Designing an antibody against a DUF4440 protein

A lone tryptophan marked the site on this target, a bacterial DUF4440 domain-containing protein. It sat in a helix with a phenylalanine and a histidine, near loops containing proline and aspartate.

Target sequence: MNSSFEHALAHHLDTIRRKDIKAFCDTLIQDERLTLILPNGTLMQGYDAIAEFHQHWFADPDWSMTLEQLSTTQTAEMANALFSVVYDDLDPDGKPYRLRYFLSLTFVLEDEQWRLLLDQNTMLPDHSG

Starting antibody Fv: VH: EVQLLESGGGLVQPGGSLRLSCAASGFTIKRYALSWVRQAPGKGLEWVSAIKNEDGKSYYADSVKGRFTISRDNSKNTLYLQMNSLRAEDTAVYYCAKTRMGSLYWGQGTLVTVSS VL: QSALTQPASVSGSPGQSITISCTGTSSDWRTLGFISWYQQHPGKAPKLMIYFFNIKSSGVSNRFSGSKSGNTASLTISGLQAEDEADYYCSSLITKEGYFVFGGGTKLTVL

Predicted starting complex, target first:
Amino acid sequence: MNSSFEHALAHHLDTIRRKDIKAFCDTLIQDERLTLILPNGTLMQGYDAIAEFHQHWFADPDWSMTLEQLSTTQTAEMANALFSVVYDDLDPDGKPYRLRYFLSLTFVLEDEQWRLLLDQNTMLPDHSG
Amino acid sequence: EVQLLESGGGLVQPGGSLRLSCAASGFTIKRYALSWVRQAPGKGLEWVSAIKNEDGKSYYADSVKGRFTISRDNSKNTLYLQMNSLRAEDTAVYYCAKTRMGSLYWGQGTLVTVSS
Amino acid sequence: QSALTQPASVSGSPGQSITISCTGTSSDWRTLGFISWYQQHPGKAPKLMIYFFNIKSSGVSNRFSGSKSGNTASLTISGLQAEDEADYYCSSLITKEGYFVFGGGTKLTVL
């Protein structure tokens, strides 16, 4: 059970690192329950909108993410992983910028497959260095 | 620094043709979807055409389909809009724009006037 | 039939805050994922102010902020200044065809 979730989580994150939209979409709940909350607080619901968003996001060559896993929690049919994220990108003018946020990923087990249900991001304030 | 510089606008009679150019610098046009957007005098913004980055497929607003052709020359880092069978309603400032994450970075624009 | 509706005009006094709304139709509201805001002064090209809902473009004042609630996106300008007087456009990516749609524009007058 734990190793099955850990494999699904690792696979999901690898599809993001590789920007592989087809593989990424296969890891998702593919109906209206799928939910994405962006670092800016914007709510998206439904597979079609979220898949379309990621298609455009993965087509963008400029960004990269560095993740540090903070925790996992698992029950028989639901699991969560929490990460600290450093996101590096270019704005439309080509100027570098960086975001820092928490990433919370919630998976459910349906039909013997762990699929992403909720992707929630919470922006972090600037840290003192 | 990212720049988009349109050229090729001018005065043309109805039924005439014009080719607009958009010279890009500071990025490689092949990697991004690119659009033409126009603005008639005193009016709002109207999307005209786009070319997608990965497959190079071209898309057109119904108002220009069959008359306008978008293309690019990756070796010159330049986007083009061939405008044929021009009509008075095509009179506008034409902007080229780079698409990224659902938003547009705009050039300076070039004026096309279609008038007898 | 516009996919995005903006008020034709808004006004405010220097130092005040104002909000410009951008509302999608019921057919498009679930795909308002790529809201951008553009400022256009007379005779100038549009300038990207806000992208990805609320990320400010390089060099844009912290007085500008973006938000979204339901099918309505909002641009808020705090500490209004005379230079903010311009036309403002929202845009969204139409997911069905992969092209942009623009709101009709809002003329901001600074009294």
């Amino acid at each position: 059970m734990n190793s099955s979730f850990e494999h699904a989580l690792a696979h999901h994150l690898d599809t993001i690192r590789r920007k592989d939209i087809k593989a990424f979409c296969d890891t998702l709940i593919q109906d209206e329950r799928l939910t994405l909350i962006l670092p800016n607080g914007t709510l998206m619901q439904g597979y079609d909108a979220i898949a379309e968003f990621h298609q455009h996001w993965f087509a963008d060559p400029d960004w990269s993410m560095t993740l540090e896993q903070l925790s996992t929690t698992q029950t028989a049919e639901m699991a969560n992983a929490l990460f600290s994220v450093v996101y590096d990108d270019l704005d439309p003018d080509g100027k570098p910028y960086r975001l820092r946020y928490f990433l919370s990923l919630t998976f459910v087990l349906e039909d013997e497959q762990w699929r992403l249900l909720l992707d929630q991001n919470t922006m972090l304030p600037d840290h003192s260095g | 620094e990212v720049q988009l510089l349109e050229s090729g606008g001018g005065l043309v009679q109805p039924g005439g043709s014009l080719r607009l150019s958009c010279a890009a610098s500071g990025f490689t046009i092949k990697r991004y979807a690119l659009s033409w957007v126009r603005q008639a005098p005193g009016k709002g913004l109207e999307w005209v055409s786009a070319i997608k980055n990965e497959d190079g497929k071209s898309y057109y607003a119904d108002s220009v389909k069959g008359r306008f052709t978008i293309s690019r020359d990756n070796s010159k880092n330049t986007l083009y809009l061939q405008m044929n069978s021009l009509r008075a309603e095509d009179t506008a400032v034409y902007y080229c724009a780079k698409t990224r994450m659902g938003s547009l970075y705009w050039g300076q624009g070039t004026l096309v006037t279609v008038s007898s | 039939q516009s996919a995005l509706t903006q008020p034709a005009s808004v006004s405010g006094s220097p130092g005040q805050s104002i909000t410009i709304s951008c509302t999608g139709t019921s057919s498009d509201w679930r795909t308002l994922g790529f809201i951008s805001w553009y400022q256009q002064h007379p005779g100038k090209a549009p300038k990207l102010m806000i992208y990805f809902f609320n990320i400010k473009s390089s060099g844009v004042s912290n007085r500008f902020s973006g938000s979204k609630s339901g099918n309505t996106a909002s641009l808020t300008i705090s500490g209004l200044q005379a230079e903010d007087e311009a036309d403002y456009y929202c845009s969204s990516l139409i997911t069905k065809e992969g092209y942009f749609v623009f709101g009709g524009g809002t003329k901001l007058t600074v009294l």

All structures and outcomes here were computed rather than measured, so every statement about binding is a prediction from a modeled interface. Numbering is sequential along each chain. Antibody residues carry VH or VL, and all others are the target's. Each trial was compared with the parent sequence, the best design up to that point.

Trial 1. VH Y32E in CDR-H1 and VL T95V in CDR-L3 ranked worse than the start and were dropped. An aromatic ring became an acid and a hydroxyl became a methyl, but neither design could be placed reliably on the target, so contacts offered no explanation.

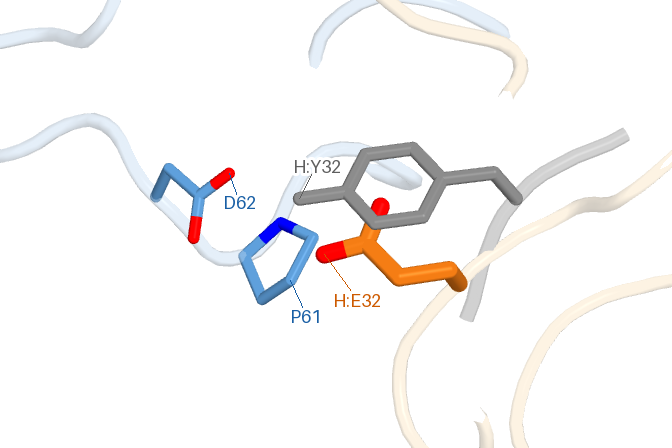
VH Y32E with target Pro61 and Asp62, showing the old side chain in gray, the new in orange and target residues in blue. Dashes in these pictures mark polar contacts in a single prediction; a bond that most other predictions lack is treated as absent in the text.

Trial 2. With VH R100K in CDR-H3 and VL K96S in CDR-L3, predicted binding was far stronger, and both changes entered the parent sequence. A defined interface emerged: VH Lys100 formed salt bridges with Asp60, Asp62 and Asp89, hydrogen-bonded to the Leu90 backbone and lay against Pro92. VL Ser96 only grazed Glu52. The lysine seemed the likelier contributor, though neither change was tested alone. Arginine is also positive, so lysine's compact tip may simply have fitted the acidic cluster better.

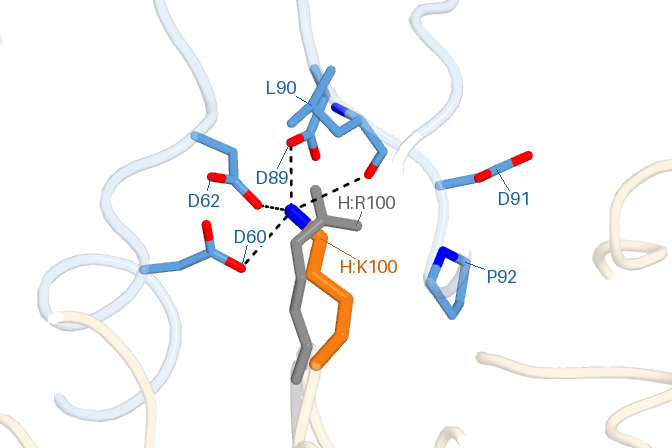
VH R100K with target Asp60, Asp62, Asp89, Leu90 and Pro92.

Trial 3. VH K100V, paired with VL F34H in CDR-L1, ranked far worse and was discarded. The antibody no longer had a dependable position on the target. Short, uncharged valine could not replace the lysine's salt bridges, and histidine put a more polar ring where VL Phe34 had met Phe53. Either could have contributed.

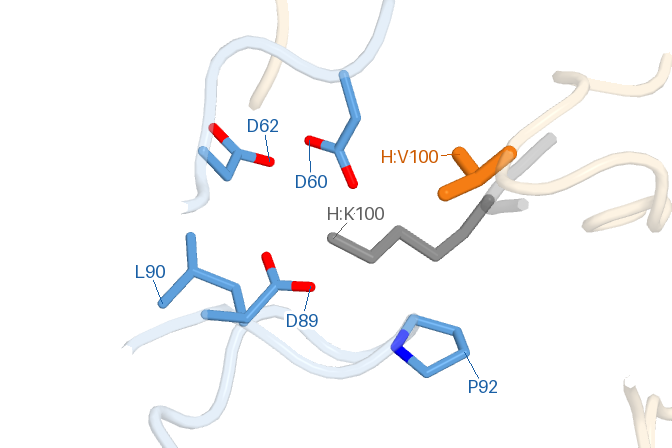
VH K100V with target Asp60, Asp62, Asp89, Leu90 and Pro92.

Trial 4. VH S103L in CDR-H3 and VL F34W were predicted to impair binding and were not kept. The tryptophan still met Phe53, while the leucine lost serine's faint contact with Pro92. Elsewhere, VH Lys100 lost its hold on Leu90 and Pro92, and VH Tyr105 left Asp93. The added bulk may have nudged CDR-H3 out of place.

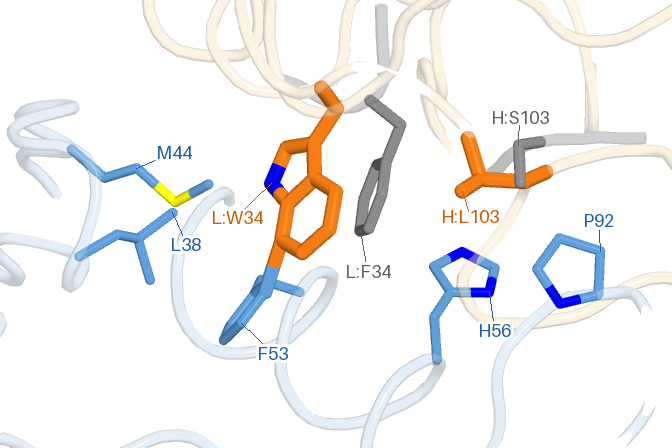
VL F34W and VH S103L with target Leu38, Met44, Phe53, His56 and Pro92.

Trial 5. VH R31K in CDR-H1 ranked about the same, so the parent sequence stood. Arginine had rested against Pro61, whereas lysine only brushed it and Ala59. The closer contact apparently mattered little.

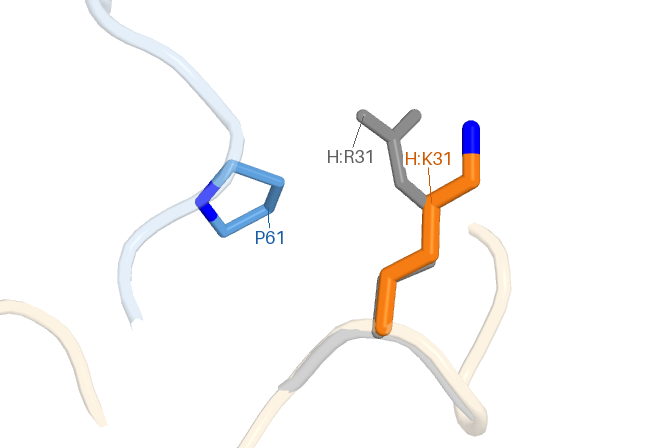
VH R31K with target Pro61.

Trial 6. VL F53L in CDR-L2 was predicted to be tolerated, with no clear gain, and was not adopted. The ring had lain against Asn40 and Thr42, which the smaller leucine only just reached. This polar patch did not seem to need an aromatic partner.

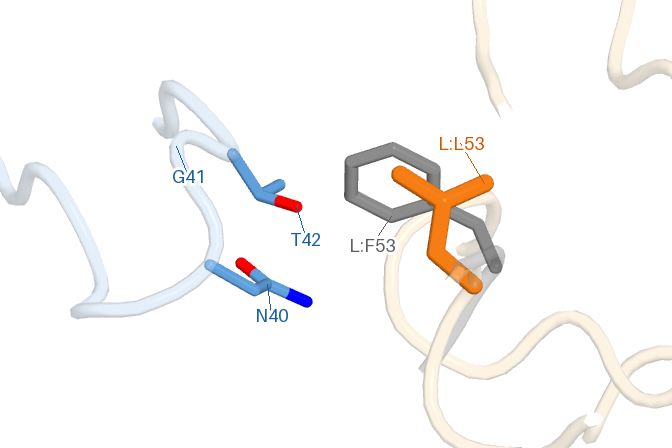
VL F53L with target Asn40, Gly41 and Thr42.

Trial 7. VL G33R in CDR-L1 and VL Y51F in the framework left predicted binding about level and were set aside. Arginine exchanged glycine's marginal contact with Met44 for one with Glu52, and phenylalanine lost tyrosine's contact with Pro92. The antibody shifted, loosening VH Lys100 but gaining a backbone hydrogen bond between VH Val2 and Asp93. VL Phe52 also reached Met44, and VL Ser58 reached Pro92. Gains and losses may have canceled.

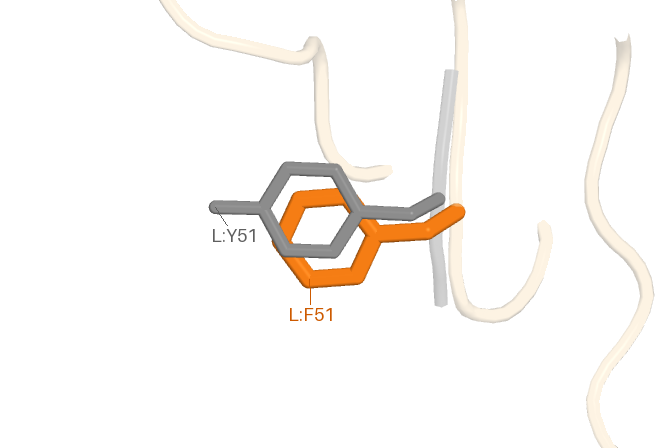
VL Y51F, with the old binder laid onto the new pose.

Trial 8. Predicted binding was weaker with VH S103P and the CDR-L2 change VL N54M, and neither was retained. Methionine skimmed Asn40 as asparagine had, while proline made no lasting target contact. The antibody moved, separating VH Lys100 from Pro92 and VH Tyr105 from Asp93, and breaking the hydrogen bond from the VL Phe52 backbone to Asn40. Proline's rigidity in CDR-H3 was one possible cause.

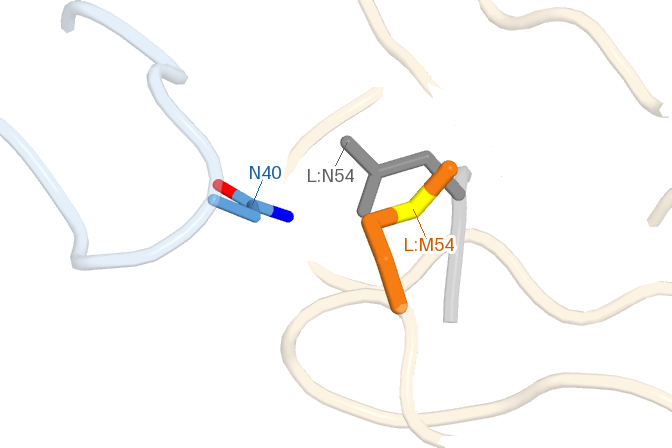
VL N54M with target Asn40.

Trial 9. VH R31D and the CDR-L2 change VL I55R were predicted to improve binding and were carried forward. Where isoleucine had made no stable contact, VL Arg55 formed a salt bridge with Asp91 and lay against Tyr97, a natural fit for a long, positive side chain. VH Asp31 kept only slight contact with Ala59 and Pro61. VL Tyr51 also gained a hydrogen bond to Asp91, and VH Glu54 met Ala59. The salt bridge was a plausible explanation, but the gain belonged to the pair.

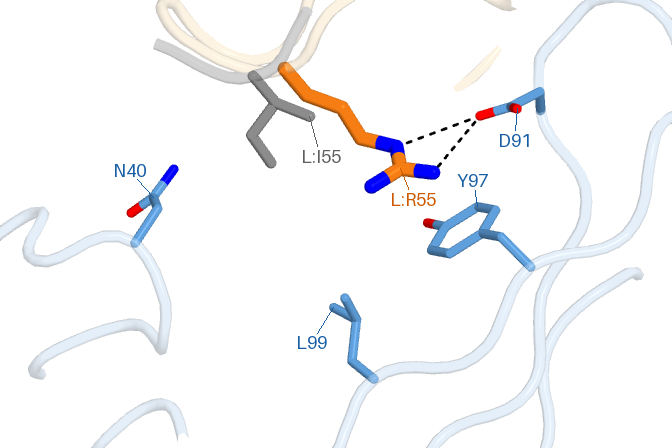
VL I55R with target Asn40, Asp91, Tyr97 and Leu99.

Trial 10. VH Y32V was predicted to be damaging and was rejected. Tyrosine had covered Pro61 and Asp62 and hydrogen-bonded to the latter, while valine engaged neither. This single change suggested that the loop rewarded the reach of a ring.

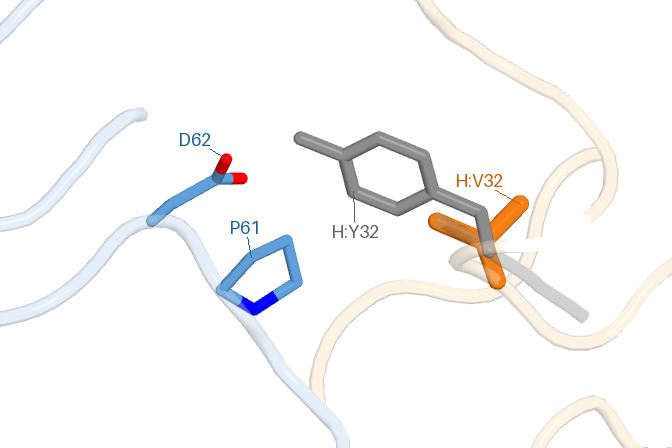
VH Y32V with target Pro61 and Asp62.

Trial 11. VL G33V ranked better and joined the parent sequence. Glycine had made no consistent contact, but valine nestled against Met44 and Phe53, probably filling a hydrophobic gap. Framework residue VL Lys68 also gained contact with Thr42, including a hydrogen bond. The charged arginine of trial 7 had not engaged this nonpolar pair.

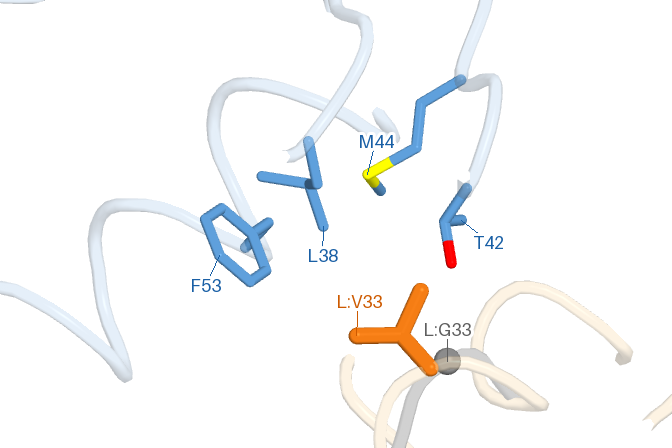
VL G33V with target Leu38, Thr42, Met44 and Phe53.

Trial 12. Two CDR-H3 changes, VH K98W and VH M101Q, made predicted binding far weaker and were dropped. Tryptophan lay against Pro92 but lacked lysine's hydrogen bond to its backbone. Glutamine traded methionine's contacts with Trp57 and Asp60 for hydrogen bonds to Asp89 and Tyr97. The VH Gly102 backbone gained a bond to His56, while VH Val2 lost its bond to Asp93. The new polar contacts apparently could not repay the losses, though the two changes' effects were not separable.

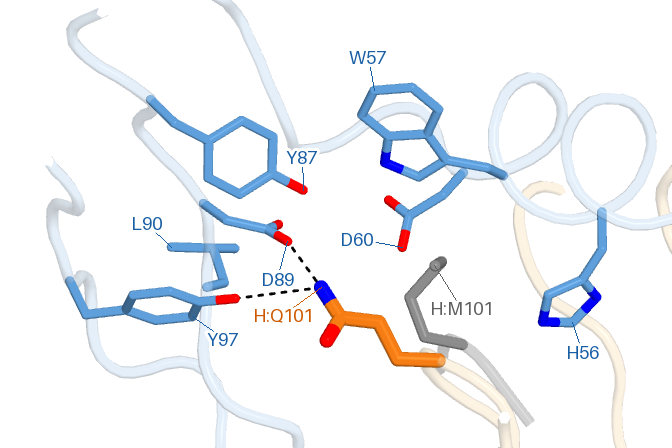
VH M101Q with target His56, Trp57, Asp60, Asp89 and Tyr97.

Trial 13. VL F53L, VL N54D and VL S57M, all in CDR-L2, were predicted to be advantageous and were kept. Unlike serine, VL Met57 reached Pro92 and Asp93, while VL Leu53 and VL Asp54 only brushed Asn40. VL Tyr51 settled against Asp91, although VH Met101 left Asp60 and the hydrogen bonds from VL Ser58 to Asp93 and VL Lys68 to Thr42 disappeared. Since VL F53L had earlier been neutral, methionine covering the proline ring was a likely but unproven source of the gain.

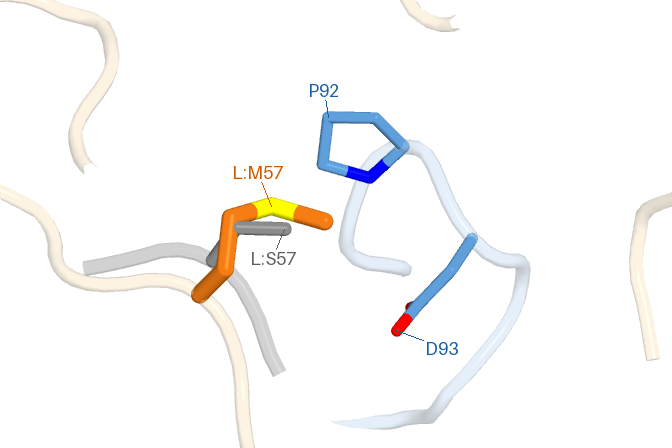
VL S57M with target Pro92 and Asp93.

Trial 14. VH K52G in CDR-H2 and VH M101L ranked about even with the parent sequence, which stayed in place. VH position 52 had no regular target contact before or after. Methionine had leaned on Phe53 and Trp57, whereas leucine made glancing contacts with Trp57, Asp60, Asp89 and Tyr97. A looser hydrophobic fit seemed sufficient.

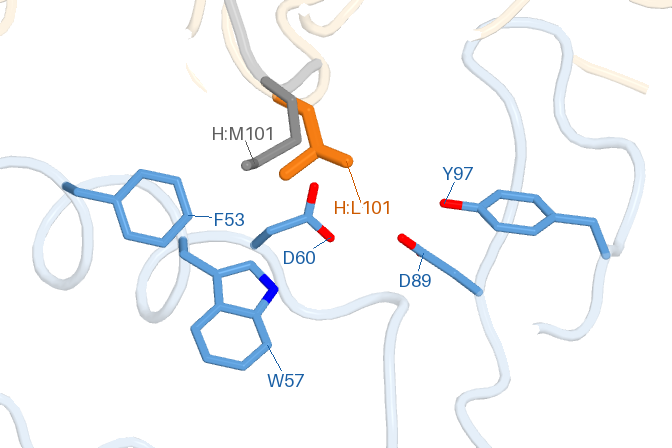
VH M101L with target Phe53, Trp57, Asp60, Asp89 and Tyr97.

Trial 15. Predicted binding hardly changed with VH Y32H and the CDR-H2 change VH N53A, so neither was taken up. Histidine kept the Pro61 contact but lost the bond to Asp62, and alanine lost asparagine's bond to the Ala59 backbone. Read beside trial 10, this suggested that a ring against Pro61 mattered more than either hydrogen bond.

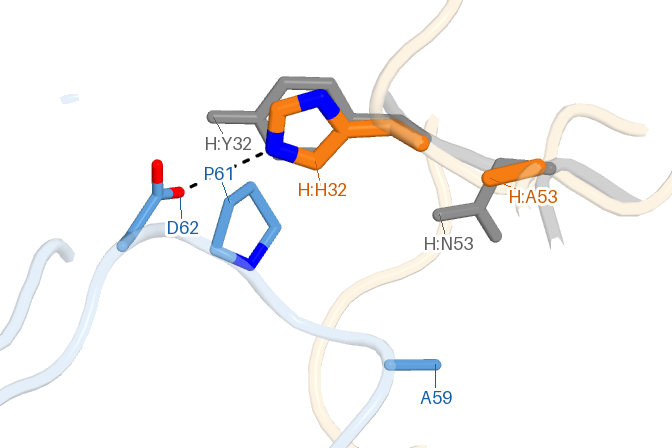
VH Y32H and VH N53A with target Ala59, Pro61 and Asp62.

Trial 16. VL R55Y and VL S58K in CDR-L2 ranked worse and were discarded. Tyrosine met Leu99 but gave up arginine's salt bridge with Asp91 and contact with Tyr97. Serine had skimmed Asp91, Asp93 and Lys95, whereas lysine sat against the like-charged Lys95. Lost attraction, added repulsion or both could have been responsible.

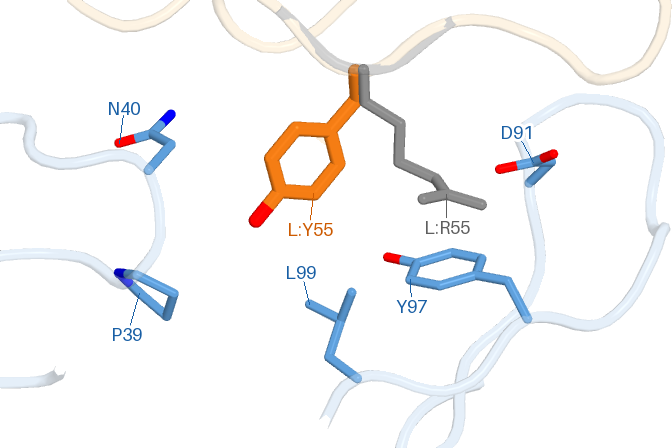
VL R55Y with target Asp91, Tyr97 and Leu99.

The best design came from trial 13. It carried VH R31D and R100K, plus VL G33V, F53L, N54D, I55R, S57M and K96S. It ranked far better than the start, and its interface was modeled with confidence.

Final sequence: VH: EVQLLESGGGLVQPGGSLRLSCAASGFTIKDYALSWVRQAPGKGLEWVSAIKNEDGKSYYADSVKGRFTISRDNSKNTLYLQMNSLRAEDTAVYYCAKTKMGSLYWGQGTLVTVSS VL: QSALTQPASVSGSPGQSITISCTGTSSDWRTLVFISWYQQHPGKAPKLMIYFLDRKMSGVSNRFSGSKSGNTASLTISGLQAEDEADYYCSSLITSEGYFVFGGGTKLTVL

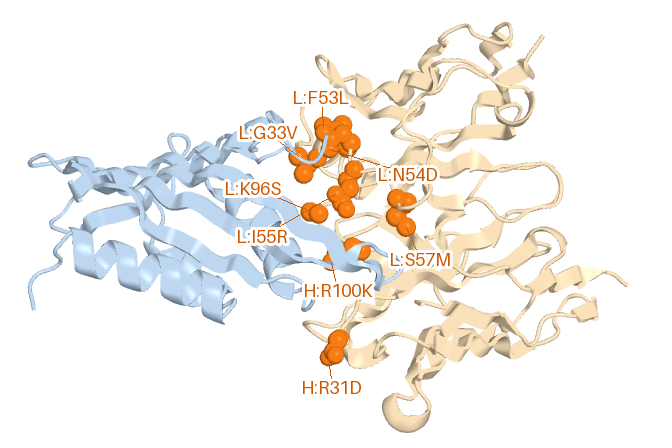
The final complex, with the target in pale blue, the binder in pale orange and side chains that differ from the start as orange spheres.

Against this target, the predictions favored well-placed positive charge: VH Lys100 among Asp60, Asp62 and Asp89, and VL Arg55 beside Asp91, although each was only ever changed alongside another residue. They also favored nonpolar cover for Met44, Phe53 and Trp57, supplied by VL Val33, VL Phe34 and methionine or leucine at VH 101, with VL Trp29 and VL Phe52 adding aromatic contacts. Pro61 was best met by a ring at VH 32. The Pro92 and Asp93 loop was enclosed by VL Met57, VL Tyr51 and VH Tyr105, and its backbone was hydrogen-bonded by VH Lys98 and VH Val2.

The predictions disfavored valine at VH 32 and, on the less direct evidence of paired changes, removing the positive charge at VH 100 or VL 55, placing leucine or proline at VH 103, and combining a bulky VH 98 with a polar VH 101.